A nanobody against an acylphosphatase

The binder covered a largely helical surface of an acylphosphatase from Lactobacillaceae, together with the loops beside it. This surface mixed hydrophobic side chains with charged and polar ones. The binder was a nanobody of 123 residues, with three variable loops, CDR1 to CDR3, set on a framework.

Target sequence: MITNEIIVHGLVQGVGFRFMTKLVADQLHVFGTVENLANGDVRIVAQADSETMTHFLTKIKASPSPSGHVETMQVRELTDVQPLHSFRVTG

Starting nanobody: QVQLQESGGGLVQAGGSLRLSCTTSGLTSSIDAVSWFRQAPGEEREFVGAIQRSTGDTDYADSVKGRFTISRDNAKNTFYLQMNSLKTEDTAVYYCAAIVRLSSSRPGFDIYWGQGTQVTVSS

Predicted complex (target, then binder):
């Protein structure tokens, strides 16, 4: 299991990005959270095995919402994170 | 393979309420979620809110949170957008969209769009 923080920059707020990210996460069995940041970015915390994480990041990079566009994605592994059991939209 | 028809649009005074309907037909068992979008003239299509069919979980754009509510009626294959405390900036064409999972061998979704219904909020 890997836990990543993913900061997504682009046309990602007001376009259904968080909701579609949750649908993708649920389909892939990824646990974590998604929230809007004040600067216009989206923050995702994702926990999954390495194969699933690769698939998830590919879907996010391509934008899960038809109205969205991802310009950049910054991925940072988090350590000492407790196991998560759901994927939620938090903000 | 999924068809959507919106209804319930019209002219309403600011502060008023309106309920939109989205009737789905075709392969409706493959719908994972229904979402509402809106588009004002000269603007891009904006997310309004969505409901996940299996859980009933909803999400809303910040601009409508607390004023709009999405619900469903499984017997009628119909989804609703209840719009309260309407403002002039809510004026737009409103679309429902069905988010349909792809085949079991390929993760992902197709999106099917309705034709839209006009909502006009007068001051």
């Amino acid at each position: 299991m890997i836990t990543n923080e993913i900061i997504v920059h682009g046309l990602v707020q007001g376009v259904g990005f968080r909701f579609m990210t949750k649908l993708v996460a649920d389909q892939l069995h990824v646990f974590g959270t998604v929230e809007n940041l004040a600067n216009g970015d989206v923050r995702i915390v994702a926990q999954a095995d390495s194969e699933t994480m690769t698939h998830f990041l590919t879907k996010i990079k391509a934008s899960p919402s038809p109205s969205g566009h991802v310009e950049t994605m910054q991925v940072r592994e988090l350590t000492d994170v407790q196991p998560l059991h759901s994927f939620r939209v938090t903000g | 393979q999924v068809q959507l028809q919106e209804s319930g649009g019209g002219l309403v005074q600011a502060g008023g309420s309106l309920r939109l309907s989205c009737t789905t037909s075709g392969l409706t068992s493959s719908i994972d979620a229904v979402s509402w979008f809106r588009q004002a003239p000269g603007e891009e299509r904006e997310f309004v809110g969505a409901i996940q069919r299996s859980t009933g979980d909803t999400d809303y754009a910040d601009s409508v949170k607390g004023r709009f509510t999405i619900s469903r009626d499984n017997a009628k294959n119909t989804f609703y957008l209840q719009m309260n405390s309407l403002k002039t900036e809510d004026t737009a064409v409103y679309y429902c969209a069905a988010i349909v999972r792809l085949s079991s061998s390929r993760p992902g979704f197709d999106i099917y769009w309705g034709q839209g219904t006009q909502v006009t909020v007068s001051s």

Every structure and binding change described here was computed, and none was measured. Residues are numbered sequentially along each chain, without an antibody numbering scheme. All substitutions were in the binder, and each mutant was made from and compared with the working design, the best obtained up to that point.

1. I99L was tried, and predicted binding held about steady. The binder's I99, in CDR3, had rested against target M20 and L23, whereas leucine kept only M20. The two isomers offer similar hydrophobic bulk, which may explain why the exchange was tolerated. The starting sequence remained the working design.

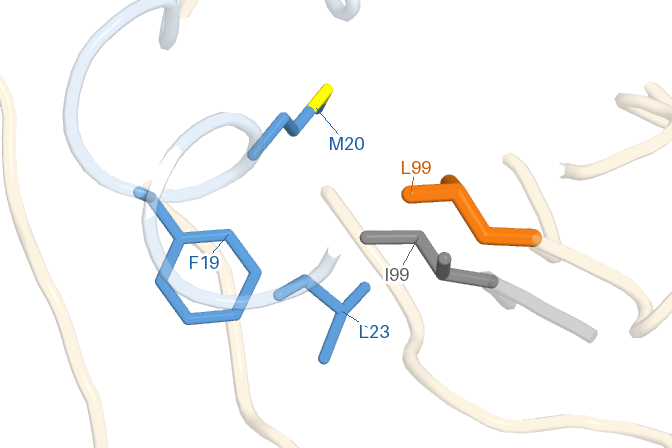
The I99L substitution is shown near target F19, M20 and L23, with the old side chain gray, the new one orange and target residues blue. Throughout, dashed lines are the polar contacts of just the one model drawn; the text follows the consensus of the predictions, so the two can differ.

2. When introduced together, A50V+G108S greatly impaired predicted binding. A50 in CDR2 had lain against target F19, and the backbone of G108 in CDR3 had formed a hydrogen bond with target Q27. The mutant could not be placed reliably on the target. Both substitutions added bulk, so crowding was plausible, but neither could be blamed individually.

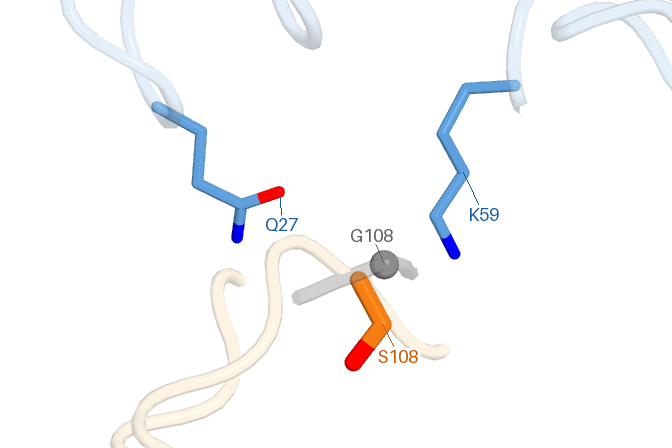
G108S is shown with target Q27 and K59.

3. Q52L was a computed regression from the working design. In CDR2, Q52 had touched target L23, and leucine extended that contact to F19 and K22. The wider contact did not explain the loss, although a purely hydrocarbon side chain may have been a poor neighbor for the target's charged K22 and D26.

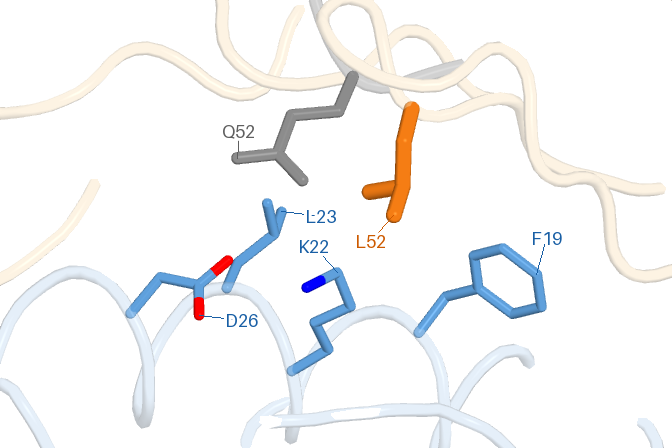
Q52L is shown with target F19, K22, L23 and D26.

4. The A33M+F109D mutant seemed, in the model, to bind far less strongly than the working design. A33 in CDR1 had met target F19 and L23, while F109 in CDR3 had covered L23, V24 and Q27. No dependable complex emerged. Methionine may have been too large, or aspartate too costly to strip of water against a hydrophobic patch.

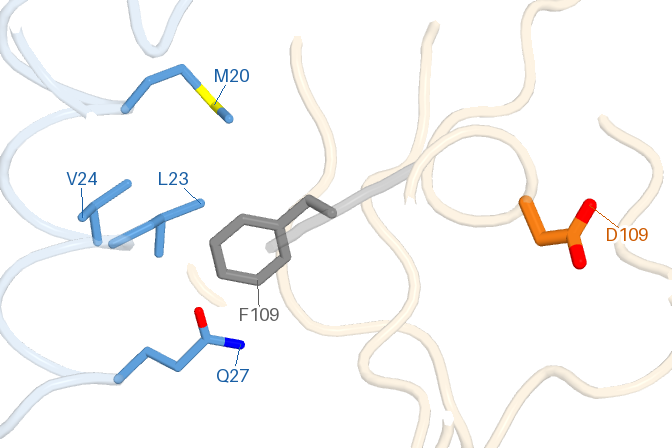
F109D is shown with target M20, L23, V24 and Q27, the mutant laid onto the earlier design's pose.

5. Swapping in D59L gave a much stronger predicted binder. The CDR2 aspartate had contacted only target F19, but leucine nestled among R18, F19 and V89. It probably suited the site because it could bury an aromatic ring, a valine and the hydrocarbon stem of an arginine without burying a charge of its own. Nearby, the binder's Q52 gained a hydrogen bond to target K22, and its D57 settled against the same lysine in a salt bridge. This mutant became the working design.

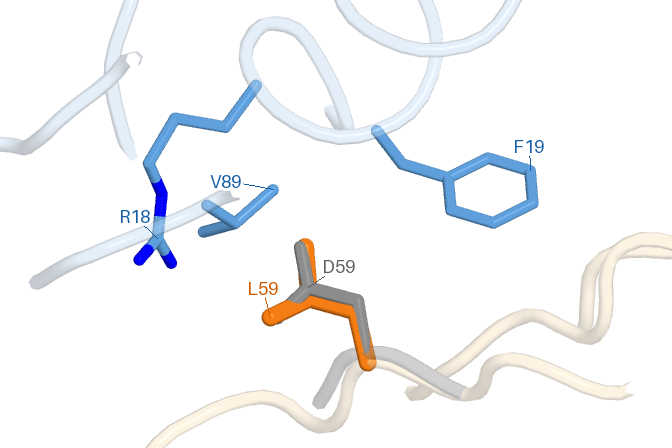
D59L is shown with target R18, F19 and V89.

6. The I51V+I111V mutant's predicted affinity increased. Position 51 in CDR2 only grazed target F19 with either side chain, and position 111 in CDR3 stayed against target P66. Each substitution removed one carbon while keeping a branched hydrophobic group. The unchanged contacts did not account for the gain or show which substitution supplied it. Both were carried forward.

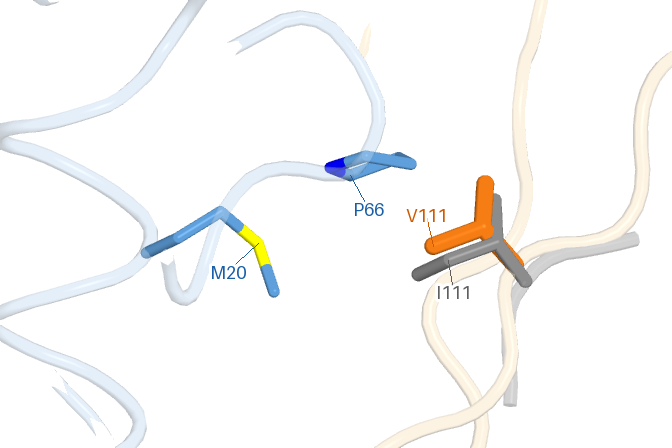
I111V is shown with target M20 and P66.

7. With D57E+L59N+F109Y, binding dropped sharply according to the model. E57 preserved the salt bridge to target K22, but N59 lost R18 and merely brushed F19 and V89. Y109 kept target L23 and Q27 while losing M20 and V24. The binder's Q52 also lost hydrogen bonds to K22 and D26, and framework F37 left target V15, although W113 gained contact with P66. Added polarity at two hydrophobic sites was a likely cause, but their shares could not be separated.

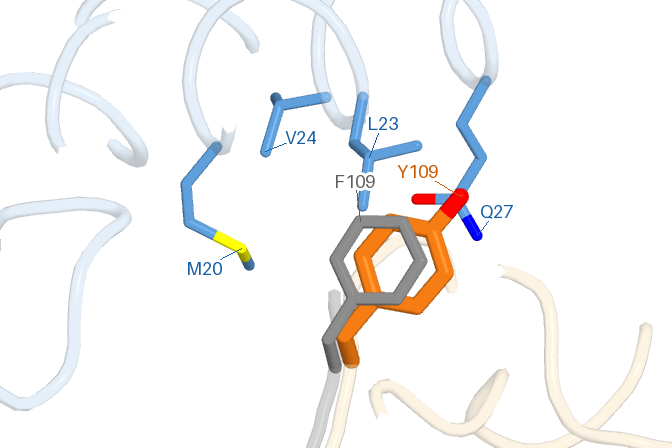
F109Y is shown with target M20, L23, V24 and Q27.

8. Introduced alone, L59V severely impaired computed binding. Valine still touched target F19 and V89 but no longer reached R18. The contact of binder F37 with target V15 disappeared, as did the hydrogen bond from binder Q52 to target K22. Hydrophobic character alone thus appeared insufficient here, and leucine's extra length probably mattered.

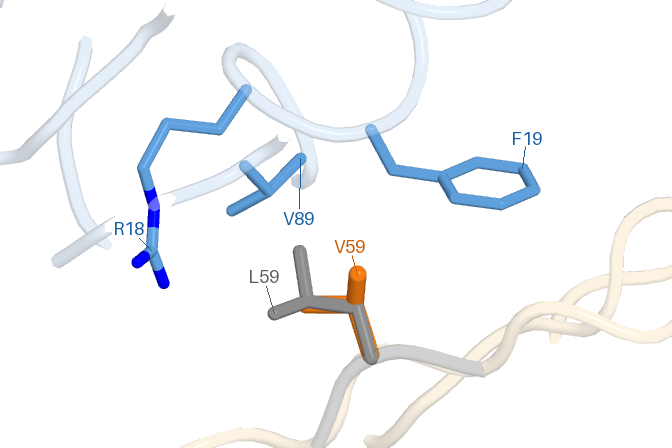
L59V is shown with target R18, F19 and V89.

9. V51G+R101T marked a step back in predicted binding. Before and after, position 51 made only glancing contact with target F19, as did CDR3 position 101 with Q27. The visible change lay elsewhere, as the binder's P107 lost its close fit against target L28 and K59. Either substitution might have disturbed the support for the binding loops, an indirect effect that the contacts could not establish.

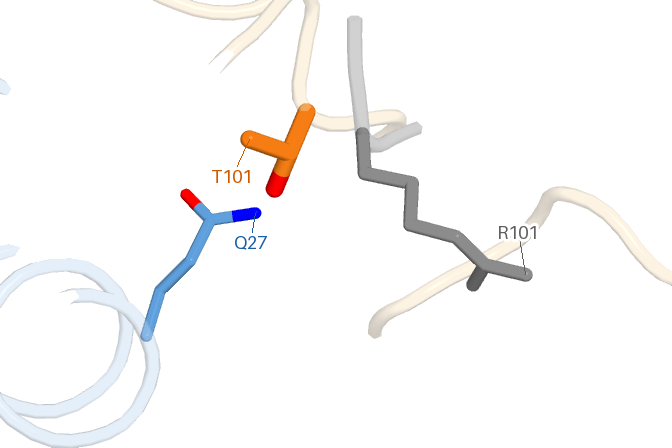
R101T is shown with target Q27.

10. The Q52M mutant appeared by computation to bind less strongly than the working design. Methionine retained glutamine's contacts with target F19 and L23 but lacked its hydrogen bonds to K22 and D26. The binder's D57 also lost its contact and salt bridge with K22. Together with the earlier leucine result, this suggested that position 52 benefited from a polar tip beside these charges.

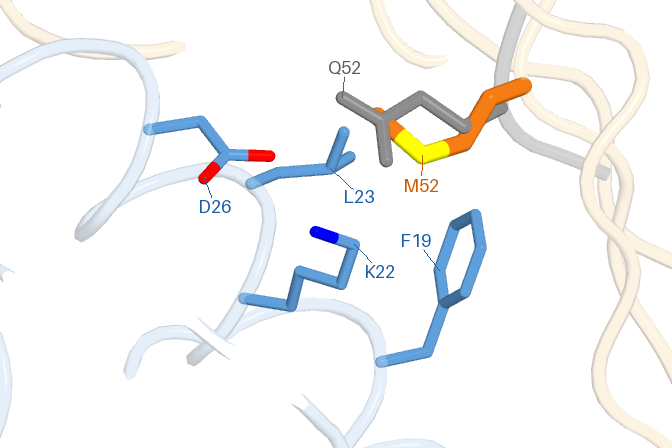
Q52M is shown with target F19, K22, L23 and D26.

11. Putting in V51I+Q52Y+D57Y left a weaker predicted binder. I51 remained marginal to the interface. Y52 lay against target F19, K22 and L23 and kept a hydrogen bond to D26, but not to K22, while Y57 traded the salt bridge for nonpolar contact with F19 and K22. Binder F47 gained target F19, whereas A33 lost target L23 and F109 lost M20. The paired rings may have unsettled the fit, although the mutant also reversed part of an earlier favorable change.

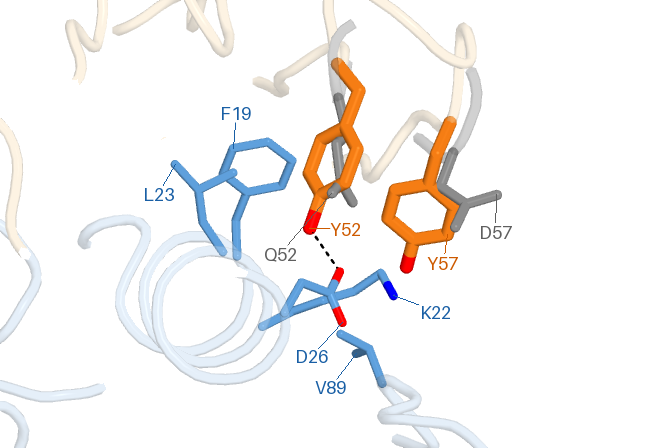
Q52Y and D57Y are shown with target F19, K22, L23, D26 and V89.

12. The Q52S+L59V+P107E mutant's computed affinity decreased steeply, and its position on the target was uncertain. Serine shortened the side chain that had bonded to target K22 and D26. Glutamate replaced a rigid CDR3 proline that had fitted against target L28 and K59 and formed a backbone hydrogen bond with the latter. Since L59V had been very unfavorable alone, little could be concluded about its companions.

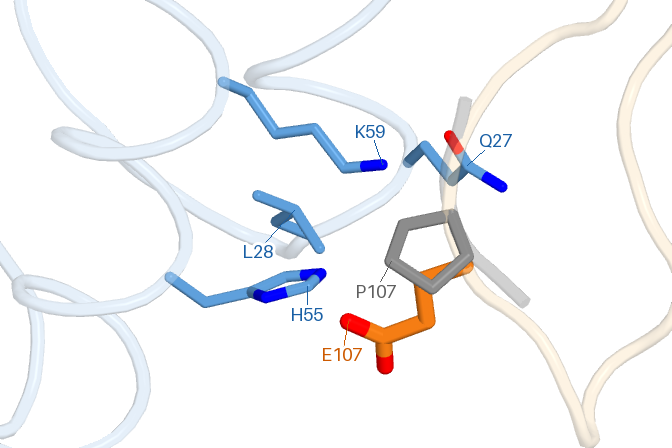
P107E is shown with target Q27, L28, H55 and K59.

13. A33I+D57F+F109M was tried, and modelled binding fell heavily. No trustworthy arrangement was found, so the new contacts were unknown. The substitutions enlarged the alanine facing target F19 and L23, removed the charge paired with K22, and replaced the ring covering M20, L23, V24 and Q27. All three new side chains were hydrophobic, suggesting that this property could not stand in for a matching shape.

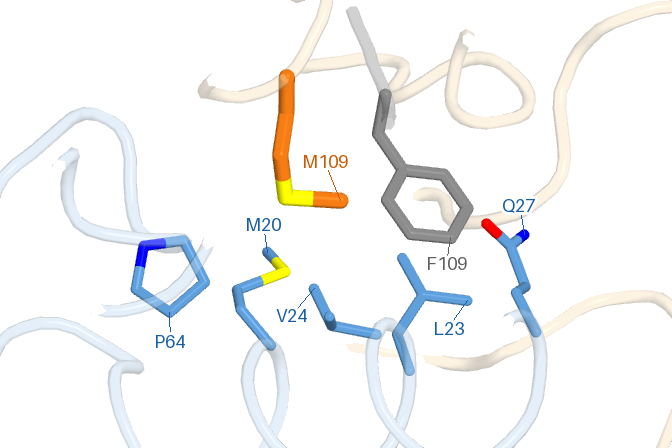
F109M is shown with target M20, L23, V24, Q27 and P64.

14. In this binder, A50L+I99V+R101L badly impaired predicted binding. A50 had touched target F19, I99 had met M20 and L23, and R101 had skimmed Q27. The model could not settle on a complex. As with A50V, enlargement at position 50 hinted at limited room beside F19, but shortening I99 or removing the charge of R101 could also have contributed.

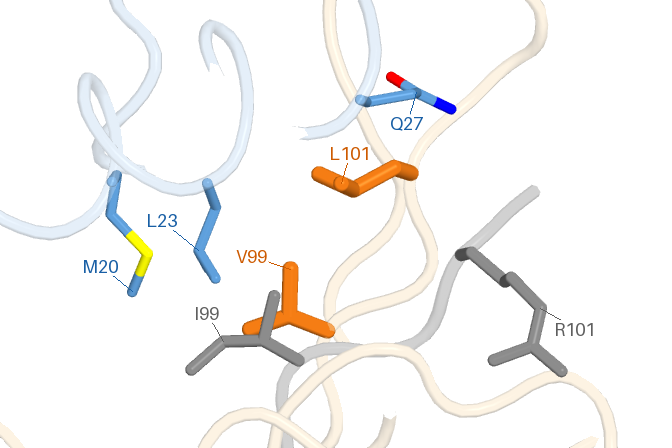
I99V and R101L are shown with target M20, L23 and Q27.

15. T55G+D57L+V111W was a predicted improvement on the working design. Position 55 in CDR2 made no lasting target contact in either form. L57 gave up the salt bridge but lay against target F19, K22 and V89, and W111 added M20 to the existing P66 contact. Binder A33 lost target L23, and Q52 lost its F19 contact and its hydrogen bond to K22. Broader hydrophobic burial plausibly outweighed these losses, though no single substitution could be credited. All three entered the working design.

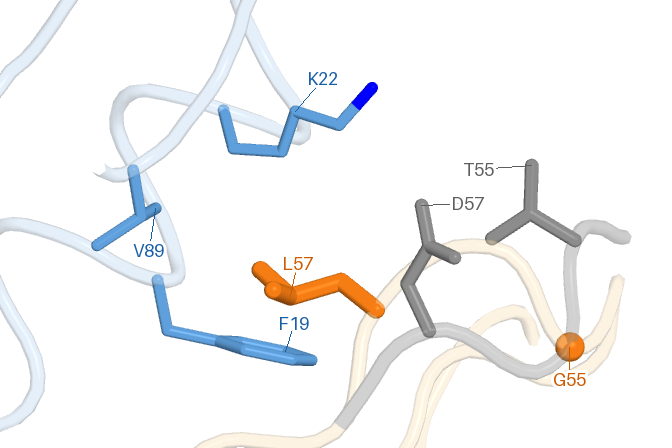
D57L and T55G are shown with target F19, K22 and V89.

16. The A33M+A50I+V51M mutant seemed to bind much less strongly in the calculation, which yielded no credible placement. Both alanines had sat against target F19, with V51 at its fringe. Enlarging all three may have filled the space that the target's ring needed, in keeping with earlier mutants at positions 33 and 50.

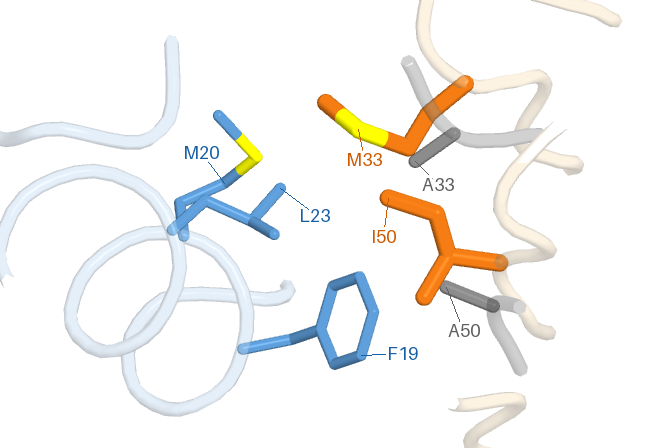
A33M and A50I are shown with target F19, M20 and L23.

17. Swapping in A33I+L57S+R106L produced a far weaker modelled binder, which shifted on the target. I33 met target M20 and L23 instead of F19, and S57 lost leucine's hold on F19, K22 and V89. In CDR3, R106 had grazed target Q27, whereas L106 formed a backbone hydrogen bond to target K59. Binder G108 and F109 also engaged that lysine, and L102 reached Q27. These gains apparently failed to offset the losses, which included binder F37, F47 and L59 parting from target V15, G14 and R18, respectively.

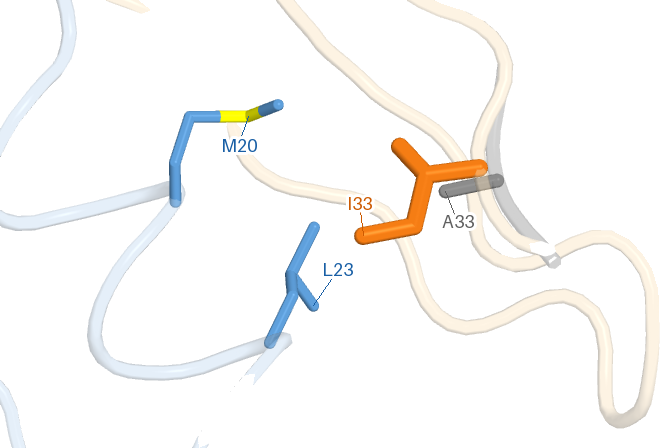
A33I is shown with target M20 and L23, the old binder laid onto the new pose.

18. The F109M mutant's predicted affinity decreased. Methionine kept target L23 and Q27 but lost M20 and V24, as tyrosine had. Binder Q52 regained target F19, while F47 lost its nonpolar contact with target G14 and P107 loosened against target K59. This single substitution suggested that phenylalanine's flat, nonpolar ring filled the site better than a flexible chain.

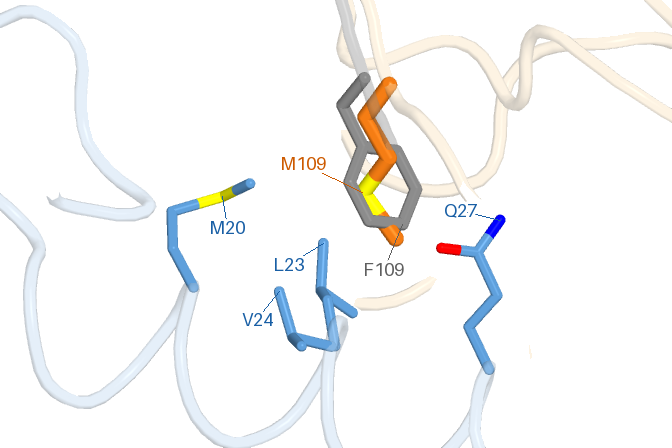
F109M is shown with target M20, L23, V24 and Q27.

The best design overall was mutant 15, which differed from the start by I51V+T55G+D57L+D59L+I111W. It was predicted to bind far better than the starting nanobody, through a confidently modelled interface.

Final nanobody: QVQLQESGGGLVQAGGSLRLSCTTSGLTSSIDAVSWFRQAPGEEREFVGAVQRSGGLTLYADSVKGRFTISRDNAKNTFYLQMNSLKTEDTAVYYCAAIVRLSSSRPGFDWYWGQGTQVTVSS

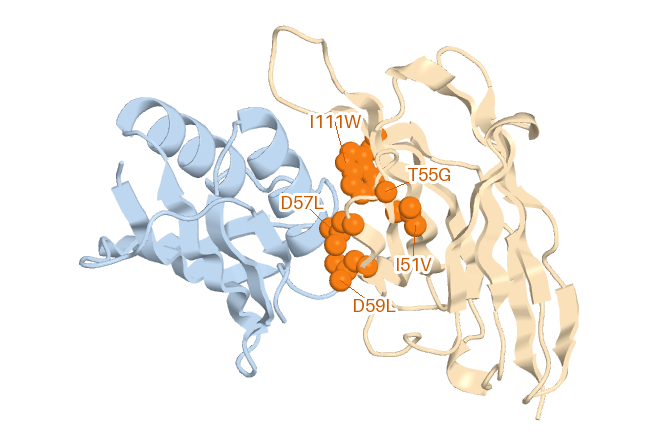
The whole final complex is shown with the target pale blue, the binder pale orange and side chains differing from the start as orange spheres.

The predictions favored a close hydrophobic enclosure around target F19. Leucine at binder position 59, reaching target R18 as well, gave the clearest individual gain. Leucine at 57 extended the cover to target K22 and V89, though it was tested only in combination. Alanines at 33 and 50 lined the same site, and glutamine at 52 supplied a polar tip for target D26.

In CDR3, the predictions favored phenylalanine at 109 across target M20, L23, V24 and Q27, accompanied by isoleucine or leucine at 99 and, less certainly, tryptophan at 111 against M20 and P66. Binder P107 and G108 provided backbone hydrogen bonds to target K59 and Q27. Framework F37 and F47, never varied, held the target's G14–G16 loop.

The changes to avoid, by these predictions, were a shorter or polar side chain at 59, a nonpolar one at 52, and replacement of the phenylalanine at 109. Added bulk at 33 or 50 was also suspect: every mutant carrying it fared much worse in the model, although always alongside other substitutions.